Designing a Minibinder Against TraK

A tryptophan lies on one strand of TraK, with a methionine and several smaller nonpolar side chains nearby. TraK, the target here, is a type IV conjugative transfer system protein from the Enterobacter cloacae complex. Every structure below was computed, and every gain, loss or unchanged result is an estimate rather than a measurement.

Target sequence: MGRRADLRKNTGRTVRAVVNGQVPDDYQEYPVSRMPAYTPASDVRLTPERQFVGNHLRVVRYRMSNPGSITRSLRERDFWHKGVRAVMLSQNQLYAGGEGYAWIVFSDDGDTRP

Starting binder sequence: PIIHVRILFDFEDDDDDDDDDDDDDRFVELEFTYDPGKDSPEDFIRRMIRLFRRRLRRYRKVDEDEREYLVEILRLLLRNFFNQ

Computed backbone of the complex, before any changes:
Amino acid sequence: MGRRADLRKNTGRTVRAVVNGQVPDDYQEYPVSRMPAYTPASDVRLTPERQFVGNHLRVVRYRMSNPGSITRSLRERDFWHKGVRAVMLSQNQLYAGGEGYAWIVFSDDGDTRP
Amino acid sequence: PIIHVRILFDFEDDDDDDDDDDDDDRFVELEFTYDPGKDSPEDFIRRMIRLFRRRLRRYRKVDEDEREYLVEILRLLLRNFFNQ
């Protein structure tokens, strides 16, 4: 029955705590001014609003806006970048001047490799 | 109003690389419809987590620790969705 006392074991306990909502127990909210560099492939402007860091993950909610003059179709893949583990969009298109939200999960320090 | 939720996950690379660039093998796309008239947020999250675990069992290179890691990500995203 020997379980390794490694990161995986602690991650299991942390996972149960994270599902409480609000700020998960092992996550801390950081000011968005400390955001890592991120450049999506789309022409949509991302403005970070909230950031939670912990458990080797970083979850950022961005307000996305379309500064252009045409409607933009959005694909989660357009936001994909090395280090991104998940992308969730509030909508699949943004009309000119429209706004929405993008939640992007980044790998923390362990997966910043190019 | 009915809300469509789409989430794209990138699998953490397993030791079993196939050199296949198929996006379906590397990415899991989940698409849900949230209807506030039919689902409470808590029931919706519980249902989505159950479906996601089932889907992840189809990937032999994803062990139990990796499944719970991905479930953590989904749960975090969905709770943020309803808190925002």
């Amino acid at each position: 029955m020997g379980r390794r006392a490694d990161l995986r074991k602690n991650t299991g306990r942390t996972v149960r705590a994270v599902v409480n909502g609000q700020v998960p127990d092992d996550y801390q909210e950081y000011p968005v001014s400390r955001m890592p560099a991120y450049t999506p492939a789309s022409d949509v402007r991302l403005t970070p609003e909230r950031q939670f860091v912990g458990n080797h993950l970083r979850v950022v909610r961005y307000r996305m806006s379309n500064p252009g003059s045409i409607t933009r179709s959005l694909r989660e893949r357009d936001f994909w970048h090395k280090g991104v583990r998940a992308v969730m969009l509030s909508q699949n298109q943004l009309y000119a001047g429209g706004e929405g939200y993008a939640w992007i999960v980044f790998s923390d320090d362990g997966d910043t490799r190019p | 109003p009915i809300i469509h939720v789409r989430i794209l996950f990138d699998f953490e690379d397993d030791d079993d690389d196939d050199d296949d660039d198929d996006d379906d093998d590397r990415f899991v796309e989940l698409e849900f419809t949230y209807d506030p008239g039919k689902d409470s947020p808590e029931d919706f999250i519980r249902r989505m987590i159950r479906l996601f675990r089932r889907r992840l069992r189809r990937y032999r290179k994803v062990d139990e620790d990796e499944r719970e890691y991905l479930v953590e990500i989904l749960r975090l995203l969905l709770r943020n969705f309803f808190n925002q």

The 84-residue minibinder met TraK in two ways. Its first strand formed backbone hydrogen bonds with target R85 and V87, while its second helix lay against target L57, V59, M88, W103 and V105. Substitutions always refer to the binder, and each trial was built from and compared with the best design so far.

Trial 1. F9L, N80T, F81D and Q84H were made together. On the binder's first strand, F9 rested on target A86. Helix residue F81 covered target M88 and W103, while N80 and terminal Q84 only grazed TraK. The variant was predicted to bind more weakly, and no reliable bound arrangement emerged. Placing a carboxylate against nonpolar side chains may have been costly, but the four effects could not be separated.

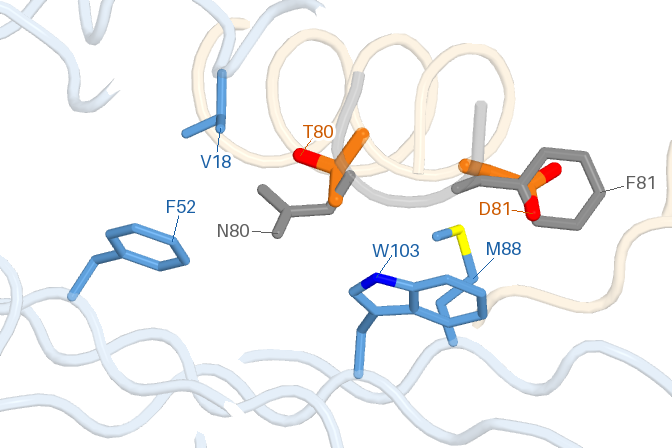
F81D and N80T near target F52, M88 and W103, with old side chains gray, new ones orange and target residues blue. Throughout, dashed lines are the polar contacts of just the one model drawn; some don't hold up in repeat predictions, and the text doesn't count them.

Trial 2. The next set was E12D, E72Y, N80S and F81N. Binder loop residue E12 had no lasting partner, whereas helix residue E72 touched target V18 and hydrogen-bonded to Y27. N80 and F81 again faced target W103. Predicted binding was far weaker, and the binder could not be placed with confidence. Loss of either the glutamate's hydrogen bond or the phenylalanine's packing could have contributed.

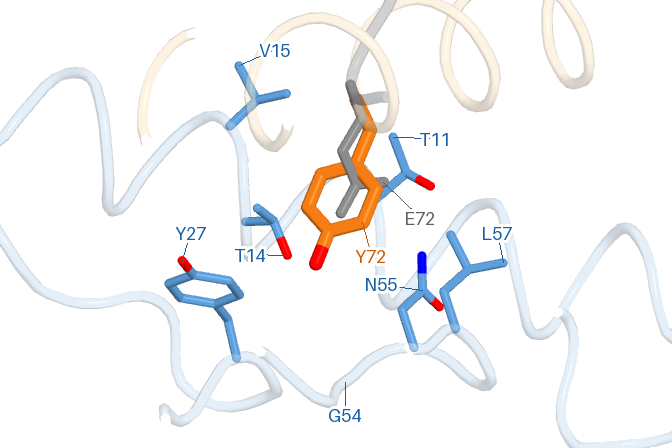
E72Y with target Y27, N55 and L57.

Trial 3. N80S alone shortened a binder side chain that brushed target F52 and W103. Predicted binding was essentially unchanged. Serine made similarly faint contact with target V59 and W103, suggesting that the asparagine had contributed little. The starting design remained in place.

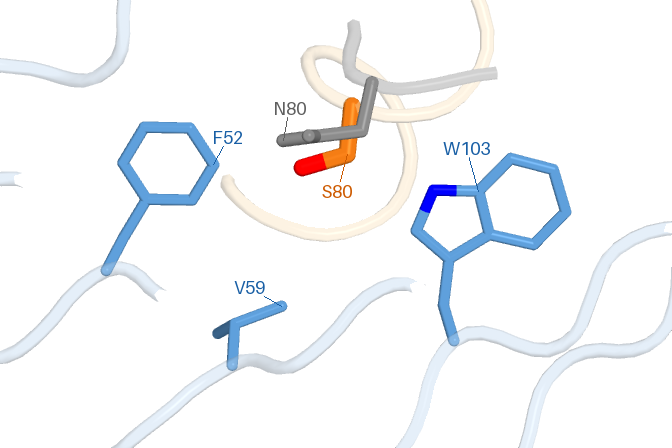
N80S beside target F52, V59 and W103.

Trial 4. R6L replaced a first-strand arginine that lay against target E76. The substitution was predicted neither to strengthen nor to weaken binding, although the binder shifted. Its L6 now touched target E76 and R77 and formed a backbone hydrogen bond with V87, as binder L8 had done, while L8 bonded to target R85. The strand appeared to have slid by two residues into a comparable pairing.

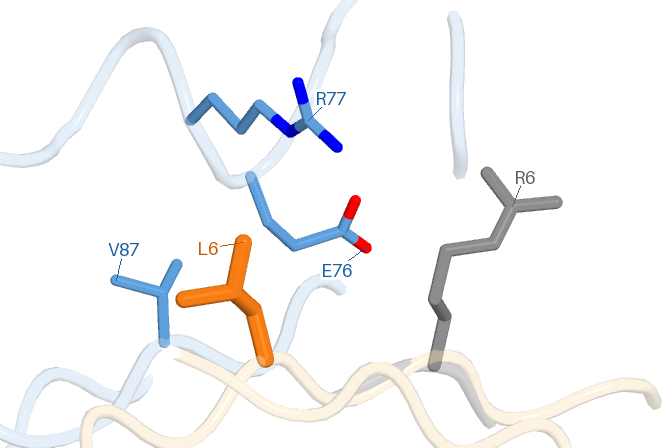
R6L near target E76, R77 and V87, with the old binder superimposed on the new pose.

Trial 5. H4F, V5I, L8G and F81V altered both contact regions. Binder H4 skimmed target S90, V5 and F81 touched M88, and L8 lay against target E76 and R77. The combination was predicted to weaken binding. In a shifted pose, binder G8 kept the backbone bond to target V87 but lost the side-chain packing, and V81 reached target M88 but not W103. Binder I5 still met M88, and F4 had no steady partner. The smaller side chains at 8 and 81 plausibly left too little surface buried.

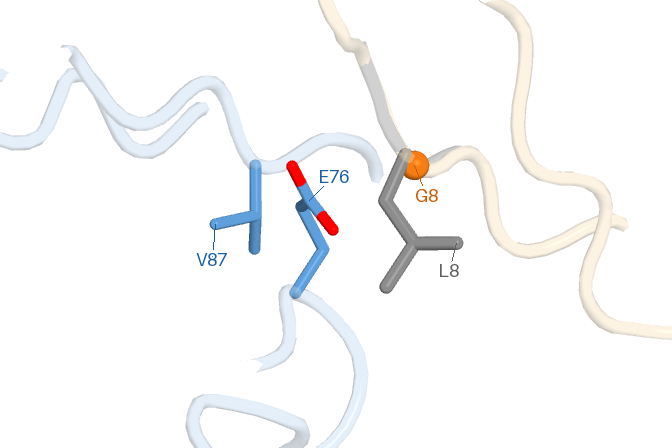
L8G near target E76 and V87, with the old binder overlaid on the new pose.

Trial 6. R6V, F9L, E66Y and I73P followed. Binder R6 and F9 contacted target E76 and A86, respectively. In the helix, E66 had no regular contact, while I73 nestled against target L57, R85 and V105. This variant was predicted to bind far more weakly and lacked a dependable pose. Proline, which cannot donate a helical backbone hydrogen bond, was a likely culprit, though it was not tested alone.

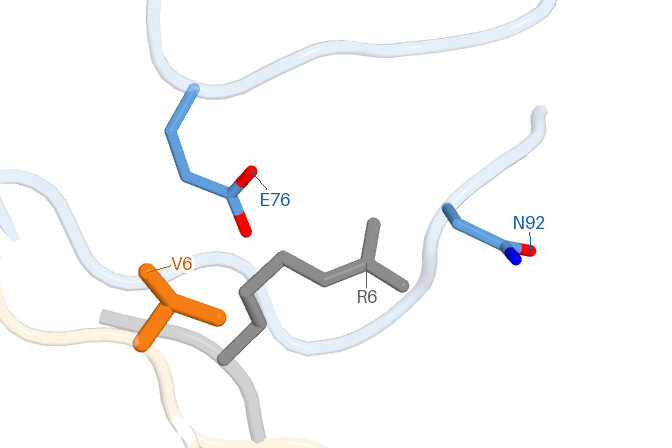
R6V near target E76 and N92, with the variant superimposed on the earlier design's pose.

Trial 7. L77Y changed the helix leucine seated among target M88, W103 and V105. This single substitution was predicted to weaken binding greatly, leaving no convincing complex. The nonpolar hollow probably suited a compact leucine but could not accommodate a longer, rigid ring ending in a hydroxyl group.

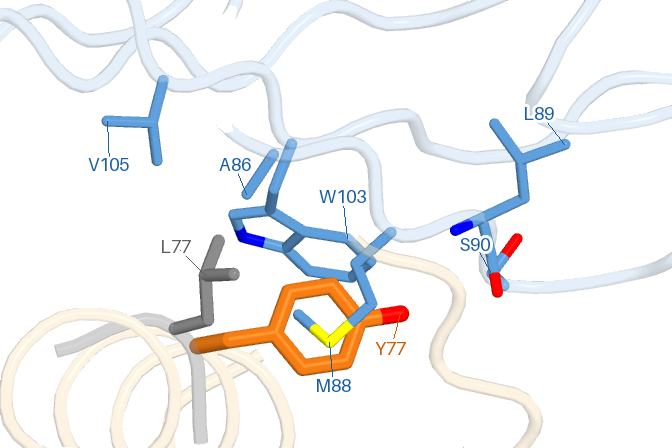
L77Y among target M88, W103 and V105, with the variant overlaid on the earlier design's pose.

Trial 8. E12K reversed the charge of a binder loop residue with no persistent target contact. The variant was predicted to bind more tightly and became the best design so far. Lysine only brushed target R85, so direct contacts did not explain the gain. A more favorable charge near target D109 and D111 was one possibility.

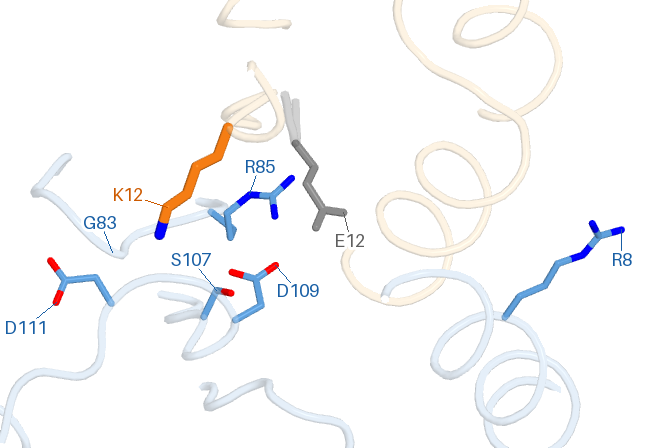
E12K near target R85, D109 and D111.

Trial 9. E72L removed a helix glutamate that, in the current model, hydrogen-bonded to target Y27 and N55. Weaker binding was predicted, and the substitution was discarded. Leucine touched target T14 but could form neither bond. This part of the site evidently rewarded a hydrogen-bond acceptor more than added nonpolar surface.

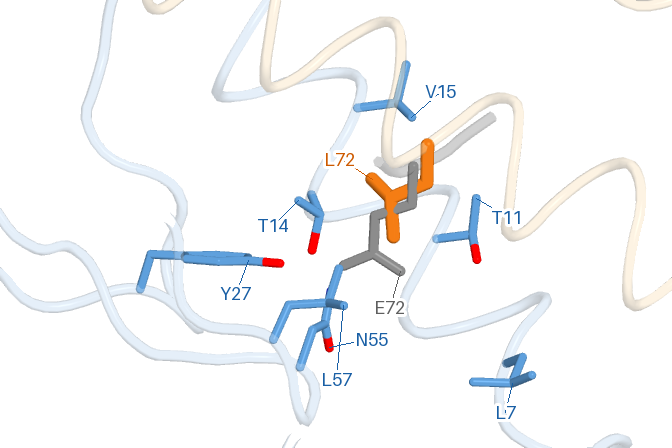
E72L with target T14, Y27 and N55.

Trial 10. D10F replaced a first-strand aspartate that hydrogen-bonded to target W80 and lay against both W80 and R85. It was predicted to strengthen binding and was carried forward with E12K. Phenylalanine preserved the backbone bonds to target R85 and spread across W80, V84 and R85. That broader packing seemingly outweighed the lost bond to W80 and the loss of binder F27's packing on target R77 and W80.

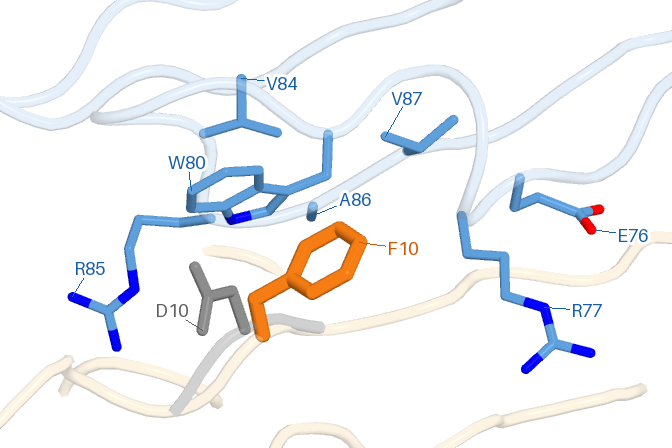
D10F beside target W80, V84 and R85.

Trial 11. D13F introduced another ring, this time at a binder loop position that made no steady contact. The predicted effect on binding was negligible, and it was not kept. Phenylalanine also found no partner, presumably because it lay too far from TraK.

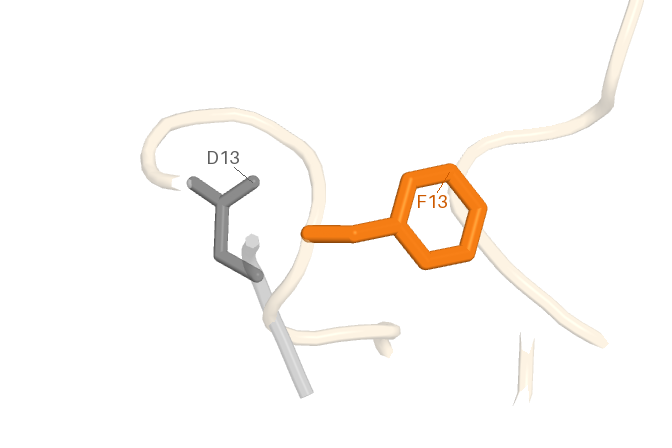
D13F, with no target residue close enough to be drawn.

Trial 12. F27M, D35N, N80L and F81R were combined. Binder F27, on the second strand, now only grazed target R77, and loop residue D35 had no stable contact. N80 rested on target F52 and V59, and F81 on M88 and W103. The variant was predicted to bind more tightly and became the best design so far. Binder L80 reached target P24, F52, V59 and W103, while R81 retained contact with M88 and W103, probably helped by its long hydrocarbon stem. Neither M27 nor N35 engaged TraK steadily. Elsewhere, binder Y69 and L76 gained target H56 and P24, while binder V5 and I73 lost target M88 and R85, respectively. Fuller packing by L80 was an attractive explanation, but no substitution could be credited individually.

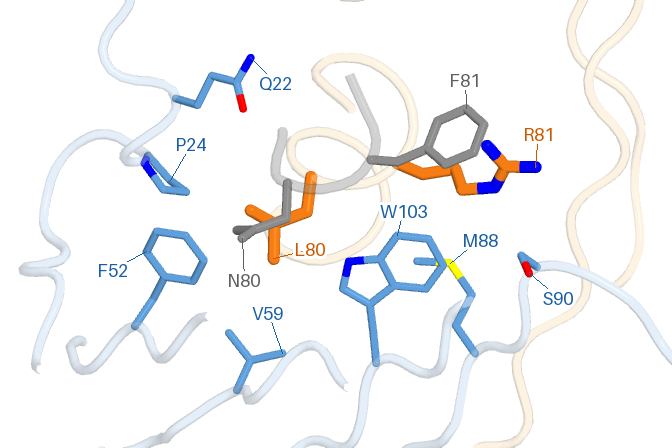
N80L and F81R with target P24, F52, V59, M88 and W103.

Trial 13. L8M exchanged the strand leucine lying against target E76 and R77. The variant was predicted to bind about equally well, so leucine stayed. Methionine kept both contacts and the backbone bond to target V87, as might be expected of a nonpolar side chain of similar size.

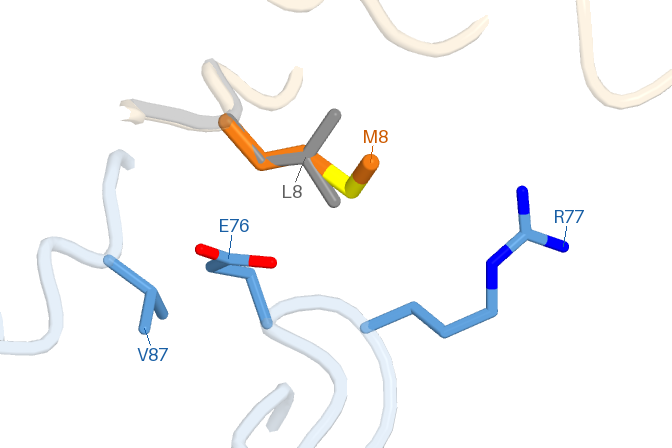
L8M beside target E76, R77 and V87.

Trial 14. R6Q, F9H, R81A and Q84R came together. Binder R6 now formed a salt bridge with target E76, F9 rested on A86, R81 covered M88 and W103, and Q84 hydrogen-bonded to target R61. The set was predicted to weaken binding sharply. The salt bridge disappeared, binder H9 only skimmed target V84 and R85, and A81 no longer reached W103. The backbone bond to target V87 passed from binder L8 to Q6. Binder R84 contacted target R61 and W103, but apparently could not offset the disturbed strand and lost packing.

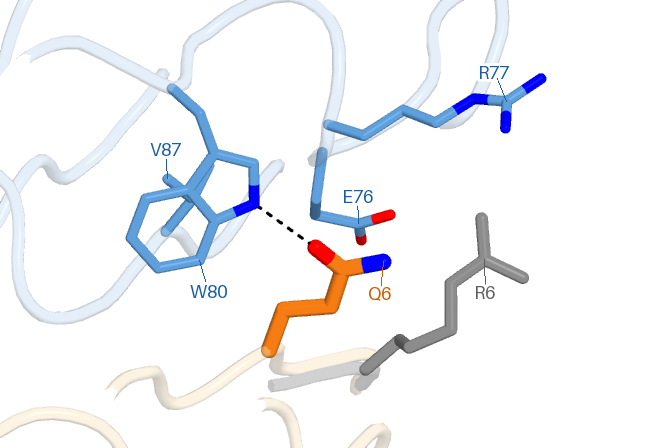
R6Q near target E76, R77 and V87, with the old binder superimposed on the new pose.

Trial 15. M27E put a negative charge at a second-strand position that had no consistent partner. Predicted binding held about level, and methionine was retained. Glutamate did form a salt bridge with target R77, but at the edge of the interface, competition from water may have cancelled its benefit.

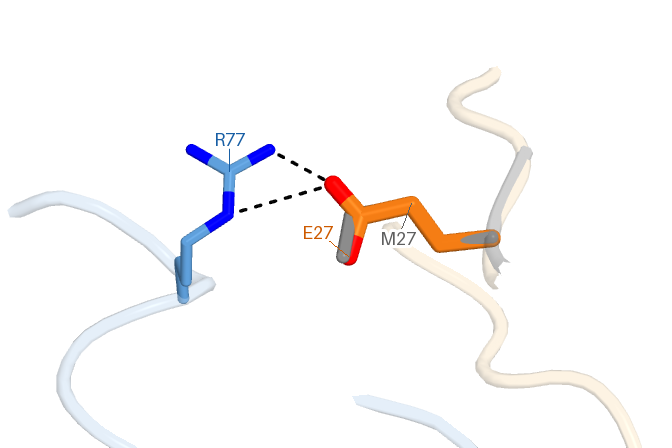
M27E beside target R77.

Trial 16. F11Y added a hydroxyl group to a binder loop ring in light contact with target R85. No appreciable change in binding was predicted. Tyrosine made the same glancing contact, suggesting that the hydroxyl found no useful partner.

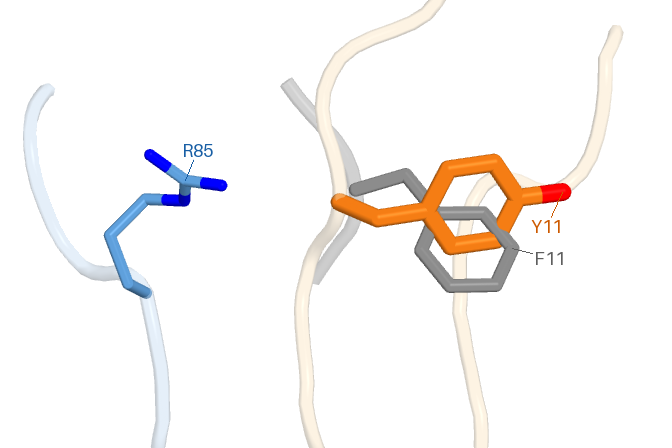
F11Y beside target R85.

The overall best design came from trial 12 and carried D10F, E12K, F27M, D35N, N80L and F81R. It was predicted to bind far more tightly than the starting design, with a confidently modelled interface.

Final binder sequence: PIIHVRILFFFKDDDDDDDDDDDDDRMVELEFTYNPGKDSPEDFIRRMIRLFRRRLRRYRKVDEDEREYLVEILRLLLRLRFNQ

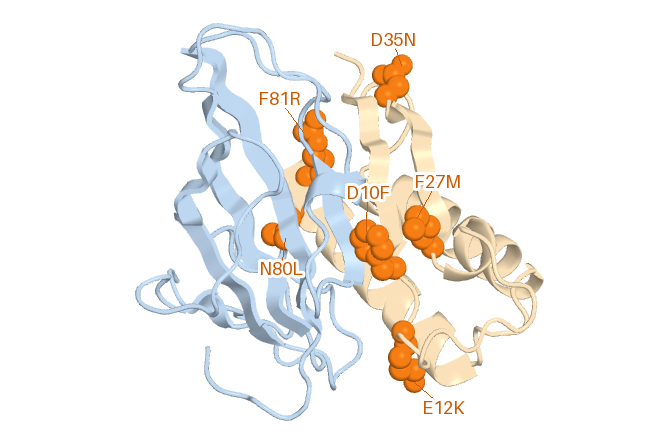
The final complex, with TraK pale blue, the binder pale orange and side chains that differ from the start shown as orange spheres.

The predictions favored a binder strand paired with target R85 and V87, with leucine or methionine at binder position 8 and phenylalanine at 10, against target W80. Lysine was preferred to glutamate at binder position 12. Along the helix, they favored glutamate at 72 for target Y27 and N55, and nonpolar side chains at 73, 76, 77 and 80 to cover the surface around target L57, V59, W103 and V105. Binder position 81 appeared to need enough length to span target M88 and W103, although that evidence came only from combined substitutions. The clearest choices to avoid were tyrosine at binder position 77 and leucine at 72. Helix proline, glycine at 8 and replacements for binder F9 were also suspect, while substitutions at peripheral positions 11, 13 and 27, when made alone, offered no predicted advantage.